The target was the alpha amylase C-terminal domain-containing protein from Streptomyces ipomoeae.

Target sequence: WQDGWKCQHAWPEIMRMVAFRNATRGESVANWWDNGGDAIAFGRGSKGYVAINHESSSLSRTYQTSLPAGTYCNVQNNTTVTVNGSGQFTATLGSNTALAIYAGKSSC

Starting nanobody (VHH), numbered sequentially along the chain: QVQLQESGGGLVQAGGSLRLSCAASGNIDDDDWMGWYRQAPGKEREFVAGILDGTPNYADSVKGRFTISRDNAKNTVYLQMNSLKPEDTAVYYCAAFVIYEIFKYWGQGTQVTVSS

The two are predicted to dock like this:
């Protein structure tokens, strides 16, 4: 492949992060977590939450968010995530995987 | 790819101030997260401060003393450290999270030493 940046930069996962960014624009950072290394998670106000695991092993966590209770589409893998009444959800992220959910996207 | 180059570390007396800089090169946008971590001798690396869309976030231990800011024209993030304490002695690392790549980049670190 030559420098065909459009083909490489049109990955569905990247395109879905555009929607996340637009839906959460202007919201403050909330509910920060990181492991001091290559795993990080944080929310954008009550509008979205993102978690990244770039470690070599899988990571299972219960994440705290400020999202309303309900079902959300994880746009990174097209599965659904349920946020409970306390604003929490549990997810397992494999090595080099991510999760992104945002208000207004309850089904994939 | 993003590369991060830190500068501004050094030796300073307790109560003094120091400003760290981290210049980013490569494909980084105004809405990508940038921030600082630190690692003191014998301790794990810990979050210090970050900034996203002009909105800063701080660890409790530095609130009111440290200020993070970003110059988007230069793709440079700054950490203004005031009222420094010996406990702030650490290697300070710049980090960037590029949202569209879903990837976190690290700088090489700069030493800050606060003498009593």
């Amino acid at each position: 492949w030559q420098d065909g940046w459009k083909c490489q930069h049109a990955w569905p996962e990247i395109m879905r992060m555009v929607a996340f960014r637009n839906a959460t624009r202007g919201e403050s950072v909330a509910n920060w977590w990181d492991n001091g290394g290559d795993a990080i998670a944080f929310g954008r106000g009550s509008k979205g939450y993102v978690a990244i695991n770039h470690e070599s092993s899988s990571l299972s966590r219960t994440y705290q968010t400020s999202l309303p209770a309900g079902t959300y589409c994880n746009v990174q893998n097209n599965t659904t995530v349920t946020v409970n009444g306390s604003g929490q959800f549990t997810a397992t992220l494999g090595s080099n995987t991510a999760l992104a959910i945002y208000a207004g996207k309850s089904s994939c | 790819q993003v590369q991060l180059q830190e500068s501004g570390g050094g030796l300073v007396q307790a109560g003094g101030s120091l400003r760290l800089s981290c210049a980013a090169s490569g494909n980084i946008d105004d809405d990508d997260w940038m921030g600082w971590y630190r690692q003191a001798p014998g301790k794990e690396r810990e979050f210090v401060a970050g900034i996203l869309d002009g909105t800063p976030n701080y660890a409790d231990s530095v609130k009111g003393r440290f200020t993070i800011s970003r110059d988007n024209a230069k793709n440079t993030v700054y950490l203004q450290m005031n009222s420094l304490k010996p406990e702030d002695t650490a290697v300070y690392y710049c980090a960037a999270f590029v949202i569209y790549e879903i990837f976190k980049y690290w700088g090489q670190g700069t030493q800050v030493t606060v003498s009593s």

All structures and effects on binding were computed predictions, not measurements.

The first mutant carried Phe103→Tyr in CDR3, where the binder's phenylalanine packed against target His54. It ranked level with the starting design, which remained the current lead. Tyrosine kept the His54 contact, suggesting that the ring did the work and the added hydroxyl mattered little.

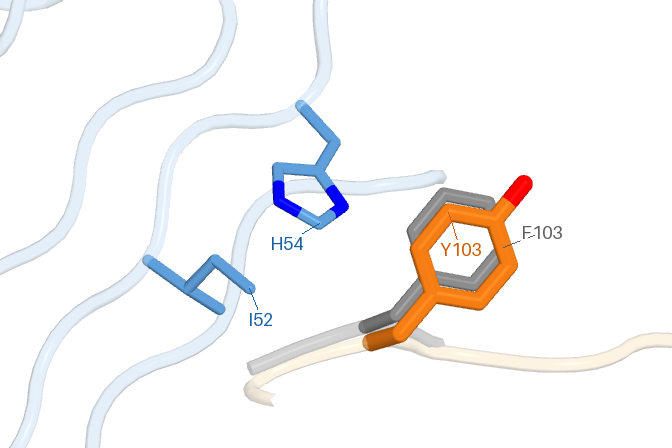
Phe103→Tyr beside target Ile52 and His54, with the old side chain in gray, the new one in orange and target residues in blue. Dashes in these pictures mark polar contacts in a single prediction; the text follows the consensus of the predictions, so the two can differ.

Tyr100→Leu altered a CDR3 residue lying on Met17 and Val18 of a target helix. This mutant ranked higher and became the current lead. Leucine kept both contacts and also reached target Arg21, while binder Asp29 and Asp31 gained salt bridges to target Arg21 and Arg25, respectively. The smaller aliphatic side chain probably let the binder settle more closely against the helix.

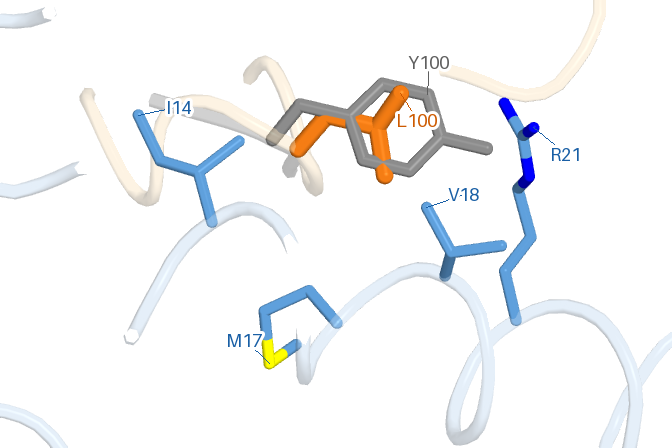
Tyr100→Leu with target Ile14, Met17, Val18 and Arg21.

Ile102→Phe replaced a CDR3 side chain that touched target Met17, Ile52, Gln76 and Ala98, at a position whose backbone hydrogen-bonded to target His54. The mutant ranked lower. Phenylalanine kept these interactions and added target Val50 and Ala100, but binder Phe97 lost target Ile40, and binder Phe103 lost target Lys6. The rigid ring may have gained its extra reach by displacing the rest of the loop.

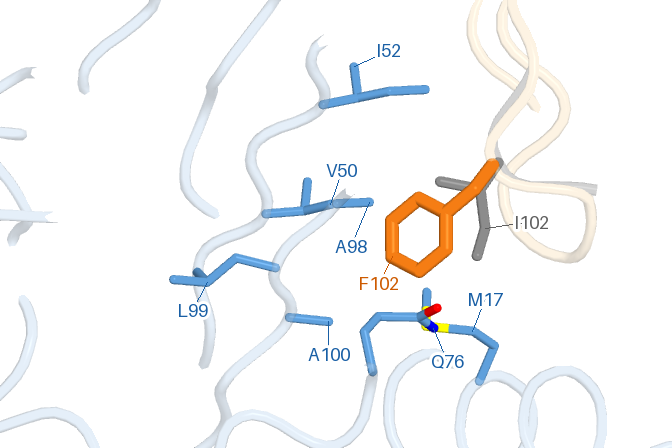
Ile102→Phe among target Met17, Val50, Ile52, Gln76, Ala98 and Ala100.

Ile99→Asp/Lys104→Arg combined two CDR3 replacements. The isoleucine had rested on target Met17 and Phe20, and the lysine had packed on target Ile40 and hydrogen-bonded to the Gly37 backbone. The pair ranked far lower, and no reliable binding mode was predicted. Burying a carboxylate against nonpolar residues was a plausible cause, although the effect of the arginine could not be separated.

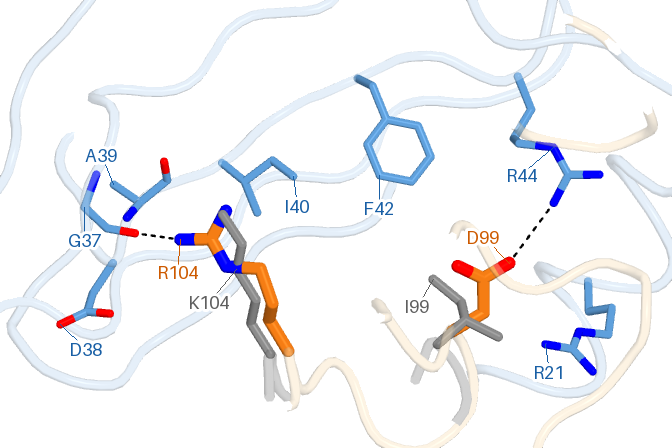
Ile99→Asp/Lys104→Arg near target Arg21, Gly37, Asp38, Ile40 and Phe42.

In Leu100→Phe, a ring replaced the leucine that contacted target Met17, Val18 and Arg21. The result ranked below the current lead. Phenylalanine retained those contacts and extended to target Ile14, while binder Phe103 lost target Lys6. Since leucine had also outranked tyrosine, this helical surface appeared to suit a branched aliphatic group better than an aromatic one.

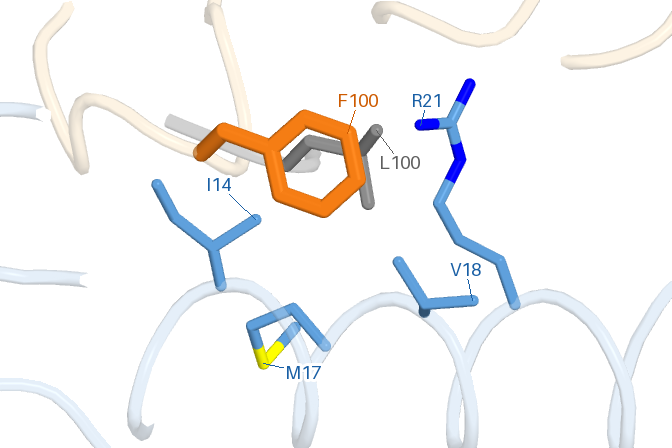
Leu100→Phe with target Ile14, Met17, Val18 and Arg21.

Tyr105→Leu changed a CDR3 residue that only grazed target Lys6. It ranked lower. Leucine made no persistent target contact, and neighbouring Phe103 also lost Lys6. So marginal an interaction hardly explained the drop, and the tyrosine may instead have supported the shape of the loop.

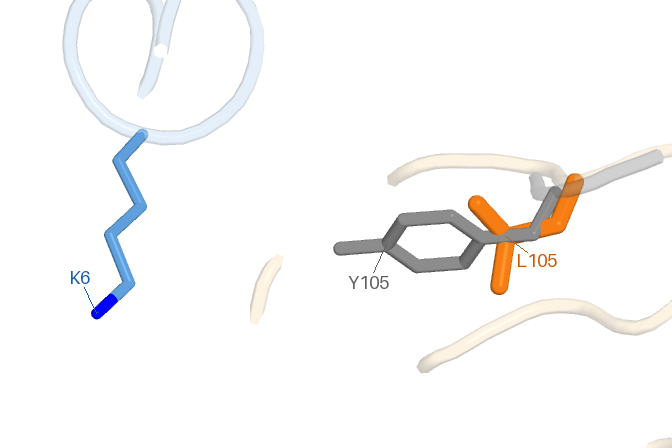
Tyr105→Leu near target Lys6.

Asn27→Leu/Lys104→Tyr paired a CDR1 position that had no lasting target contact with the lysine that met target Gly37 and Ile40. This combination ranked far below the current lead. Leu27 stayed clear of the target, while Tyr104 hydrogen-bonded to target Asp38 and packed on Asp38 and Ile52. However, binder Phe47 lost target Trp32, and binder Ile102 lost its backbone hydrogen bond to target His54. The bulky ring may have shifted the binder, though neither replacement was tested alone.

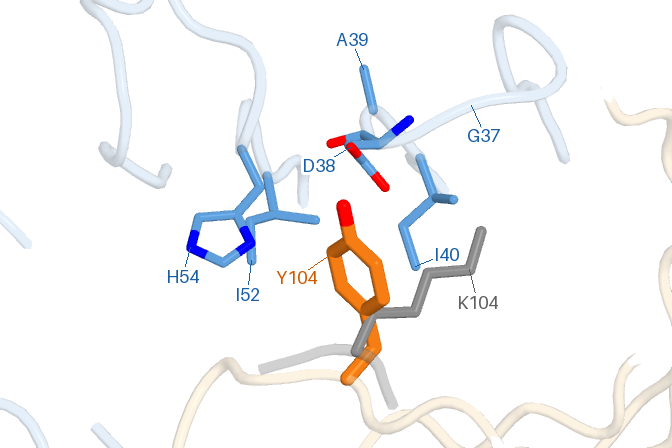
Lys104→Tyr with target Gly37, Asp38, Ile40, Ile52 and His54.

Thr55→Asn/Ile102→Arg altered a CDR2 threonine lying on target Ser28 and the isoleucine set among target Met17, Ile52, Gln76 and Ala98. The ranking was essentially unchanged, and the current lead was kept. Asn55 added a hydrogen bond to the target Glu27 backbone. Arg102 preserved most of the packing and hydrogen-bonded to Gln76, its flexible stem probably standing in for isoleucine. Together, the new polar bonds brought no net benefit.

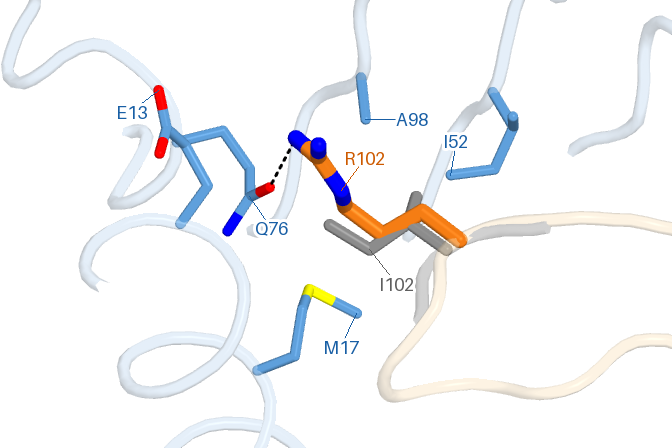
Ile102→Arg with target Glu13, Met17, Ile52, Gln76 and Ala98.

Ile102→Thr placed a smaller, more polar residue at the same site between target Met17, Ile52, Gln76 and Ala98. It ranked on a par with the current lead and was not adopted. Threonine lost Ile52 and Gln76 but kept the other packing and the backbone hydrogen bond to target His54. Binder Phe97 gained target Val50, which may have compensated.

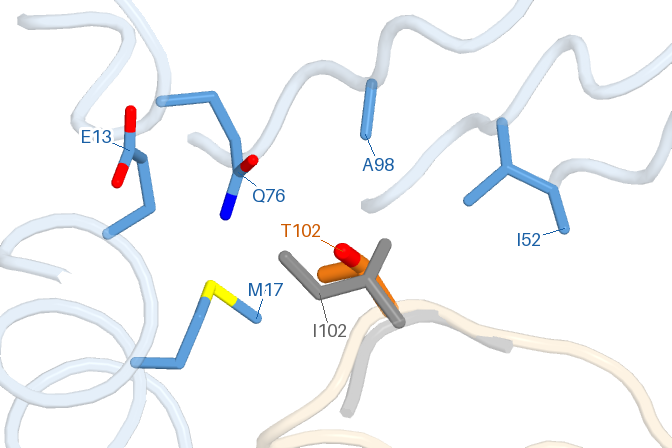
Ile102→Thr with target Glu13, Met17, Ile52, Gln76 and Ala98.

Ile99→Pro removed the side chain that packed on target Met17 and Phe20. The mutant ranked far lower, and its placement on the target could not be modelled with confidence. Proline restricts the backbone and lacks an amide hydrogen, so it may have distorted CDR3 as well as shortening its hydrophobic reach.

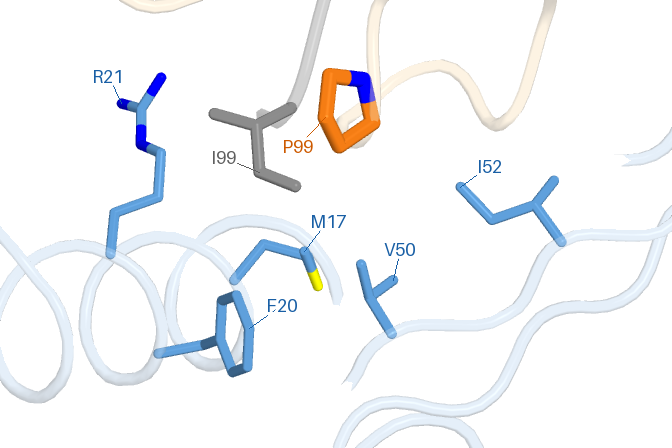
Ile99→Pro near target Met17, Phe20, Arg21, Val50 and Ile52.

Trp33→Arg/Phe103→Asp exchanged two aromatic residues for charged ones. The CDR1 tryptophan had packed on target Trp32, and the phenylalanine on target Lys6 and His54. The double mutant ranked lower. Arg33 still touched Trp32, and Asp103 packed on and hydrogen-bonded to His54 but lost Lys6. Reduced aromatic packing at either site could have been responsible.

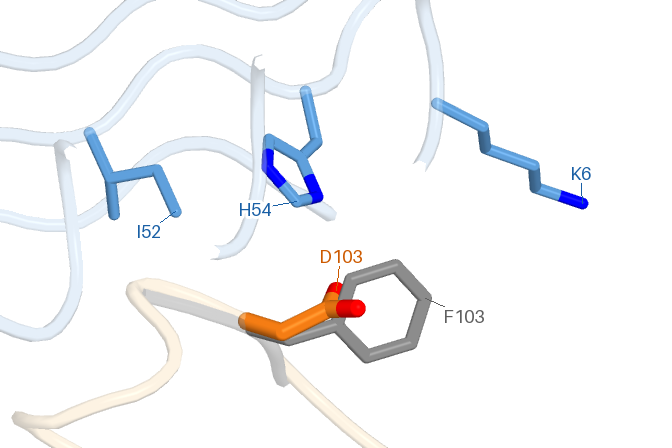
Phe103→Asp with target Lys6, Ile52 and His54.

Ile99→Met/Ile102→Leu kept both positions hydrophobic while changing their shape. Ile99 had touched target Met17 and Phe20, and Ile102 had touched target Met17, Ile52, Gln76 and Ala98. Ranking higher, this mutant took over as the current lead. Met99 additionally reached target Phe42, whereas Leu102 lost Ala98 and the backbone hydrogen bond to target His54 in this model. Side chains without a branch next to the backbone may have fitted more easily, but the gain could not be assigned to either one.

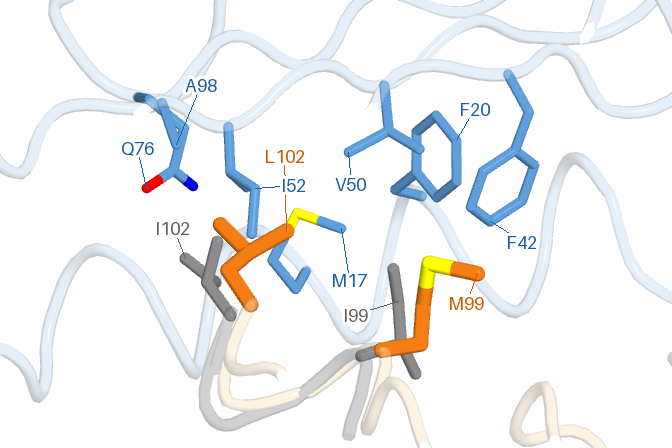
Ile99→Met/Ile102→Leu among target Met17, Phe20, Phe42, Val50, Ile52, Gln76 and Ala98.

Asp53→Glu/Phe97→Ile spanned CDR2 and CDR3. In the current lead, the aspartate only brushed target Gly26 and Arg44, while the phenylalanine packed on target Ile40, Phe42 and Ile52. The mutant ranked far higher and was carried forward. Glu53 formed salt bridges with target Arg25 and Arg44 and hydrogen-bonded to the Gly26 backbone. Ile97 kept only Ile40, and binder Met99 left target Met17 and Phe20. The extra methylene of glutamate probably brought its charge within reach of both arginines, although relief of crowding at binder position 97 may also have contributed.

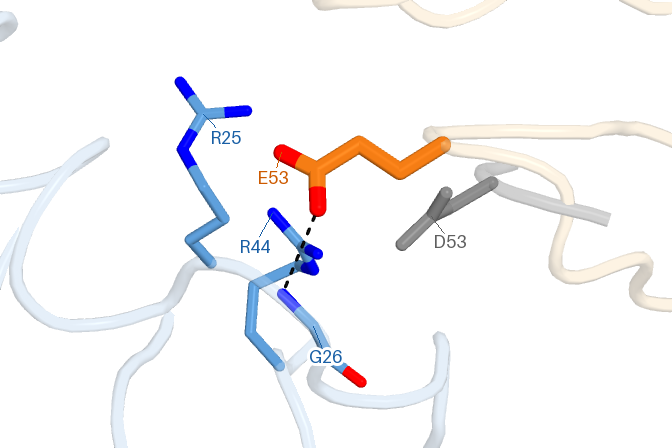
Asp53→Glu with target Arg25, Gly26 and Arg44.

Lys104→Ile replaced the lysine that lay on target Ile40 and hydrogen-bonded to the Gly37 backbone. It ranked above the current lead and succeeded it. Isoleucine gave up the hydrogen bond but packed on target Asp38, Ile40 and Ile52, and binder Ile97 gained Ile52 as well. A compact nonpolar side chain appeared to match these strand isoleucines better than a long charged one.

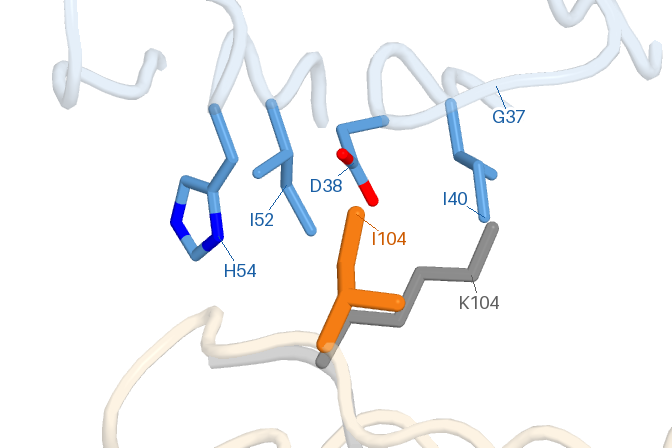
Lys104→Ile with target Gly37, Asp38, Ile40, Ile52 and His54.

Leu102→Met/Ile104→Tyr changed two neighbours on this patch. In the current lead, Leu102 contacted target Met17, Val50, Ile52, Gln76 and Ala98 and again made the backbone hydrogen bond to His54, while Ile104 contacted target Asp38, Ile40 and Ile52. The pair ranked far lower. The packing persisted and Tyr104 added His54, but the bond from position 102 was lost, as was one from framework Arg45 to the target Gly36 backbone. Both mutants containing Tyr104 had thus lost the His54 bond, which suggested crowding by the ring without isolating it.

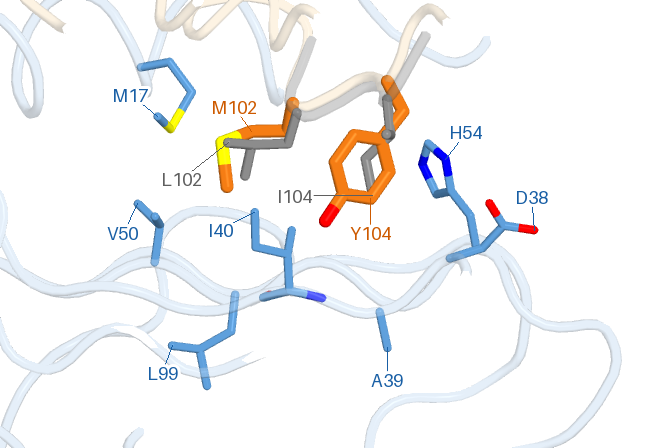
Leu102→Met/Ile104→Tyr with target Met17, Asp38, Ile40, Val50 and His54.

Leu102→His put an imidazole where leucine had packed on target Met17, Val50, Ile52, Gln76 and Ala98. This mutant ranked far beneath the current lead. Histidine kept the backbone hydrogen bond but packed only on Ile52 and Ala98. Binder Ile97 and Met99 also lost target Ile52 and Val50, respectively. As arginine and threonine had been tolerated in an earlier lead, the rigid ring was a likelier cause than polarity alone.

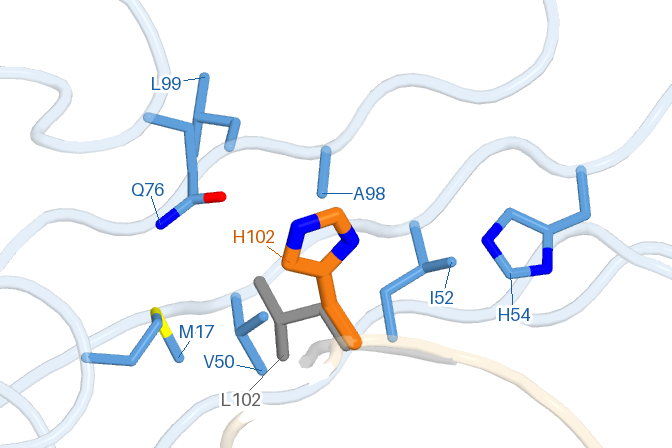
Leu102→His among target Met17, Val50, Ile52, His54, Gln76 and Ala98.

Thr55→Glu/Leu102→Asp introduced acids in place of the threonine on target Ser28 and the leucine in the largely nonpolar site around target Met17, Val50 and Ile52. The mutant ranked lower. Glu55 still touched Ser28, and Asp102 hydrogen-bonded to target Gln76 but lost Val50. The packing of binder Ile97 and Met99 again diminished. Partial burial of the aspartate may have cost more than its hydrogen bond returned, though Glu55 could have shared in the effect.

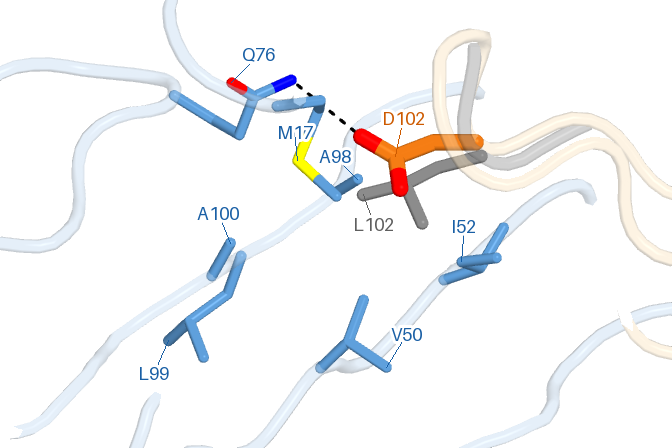
Leu102→Asp with target Met17, Val50, Ile52, Gln76 and Ala98.

Phe103→Tyr was tested again in the current lead, where the phenylalanine still packed on target His54. The ranking did not change appreciably, and phenylalanine was retained. Tyrosine made the same contact, so its hydroxyl again appeared to add nothing.

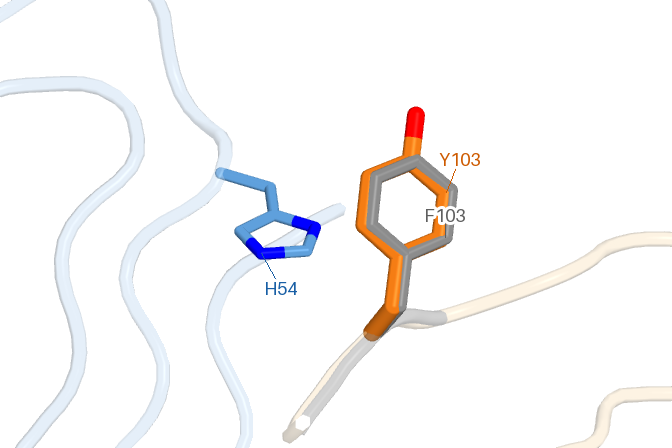
Phe103→Tyr beside target His54.

The best design carried Asp53→Glu/Phe97→Ile/Ile99→Met/Tyr100→Leu/Ile102→Leu/Lys104→Ile. It ranked far higher than the starting nanobody, and its interface was predicted with confidence.

Final sequence: QVQLQESGGGLVQAGGSLRLSCAASGNIDDDDWMGWYRQAPGKEREFVAGILEGTPNYADSVKGRFTISRDNAKNTVYLQMNSLKPEDTAVYYCAAIVMLELFIYWGQGTQVTVSS

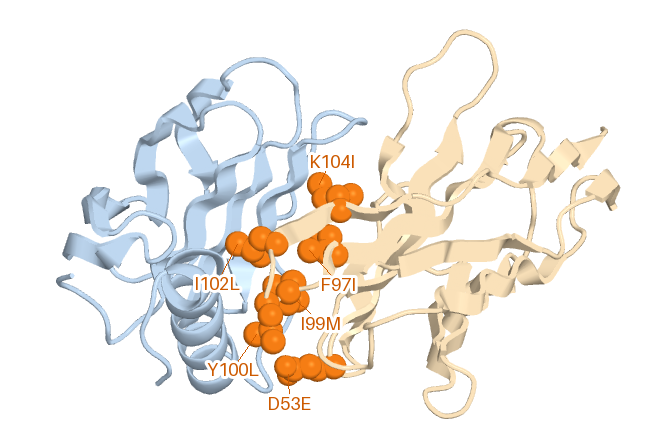
The final complex, with the target in pale blue, the binder in pale orange and side chains that differ from the start as orange spheres.

Overall, the predictions favored a CDR3 of medium-sized, nonaromatic hydrophobic residues over the target's helix and adjoining strands. Binder Leu100 covered target Met17 and Val18, Met99 met Phe42 and Val50, and Ile97 and Ile104 shared Ile40 and Ile52. Binder Leu102 packed between target Met17 and the strands, with its backbone bonded to His54. Beside this core, the predictions favored acids able to reach the target's arginines, with binder Glu53 bridging Arg25 and Arg44 and the unchanged Asp31 bridging Arg21 and Arg25. They also supported keeping binder Trp33 on target Trp32, tyrosine at position 105, and phenylalanine or tyrosine at position 103.

The predictions disfavored rings at binder positions 100 and 102 and proline at 99. Aspartate at 99, 102 or 103 and tyrosine at 104 also appeared in lower-ranking mutants, but only alongside other replacements. Extra contacts did not reliably raise the ranking, particularly when a larger side chain gained them while existing packing or backbone hydrogen bonds were lost.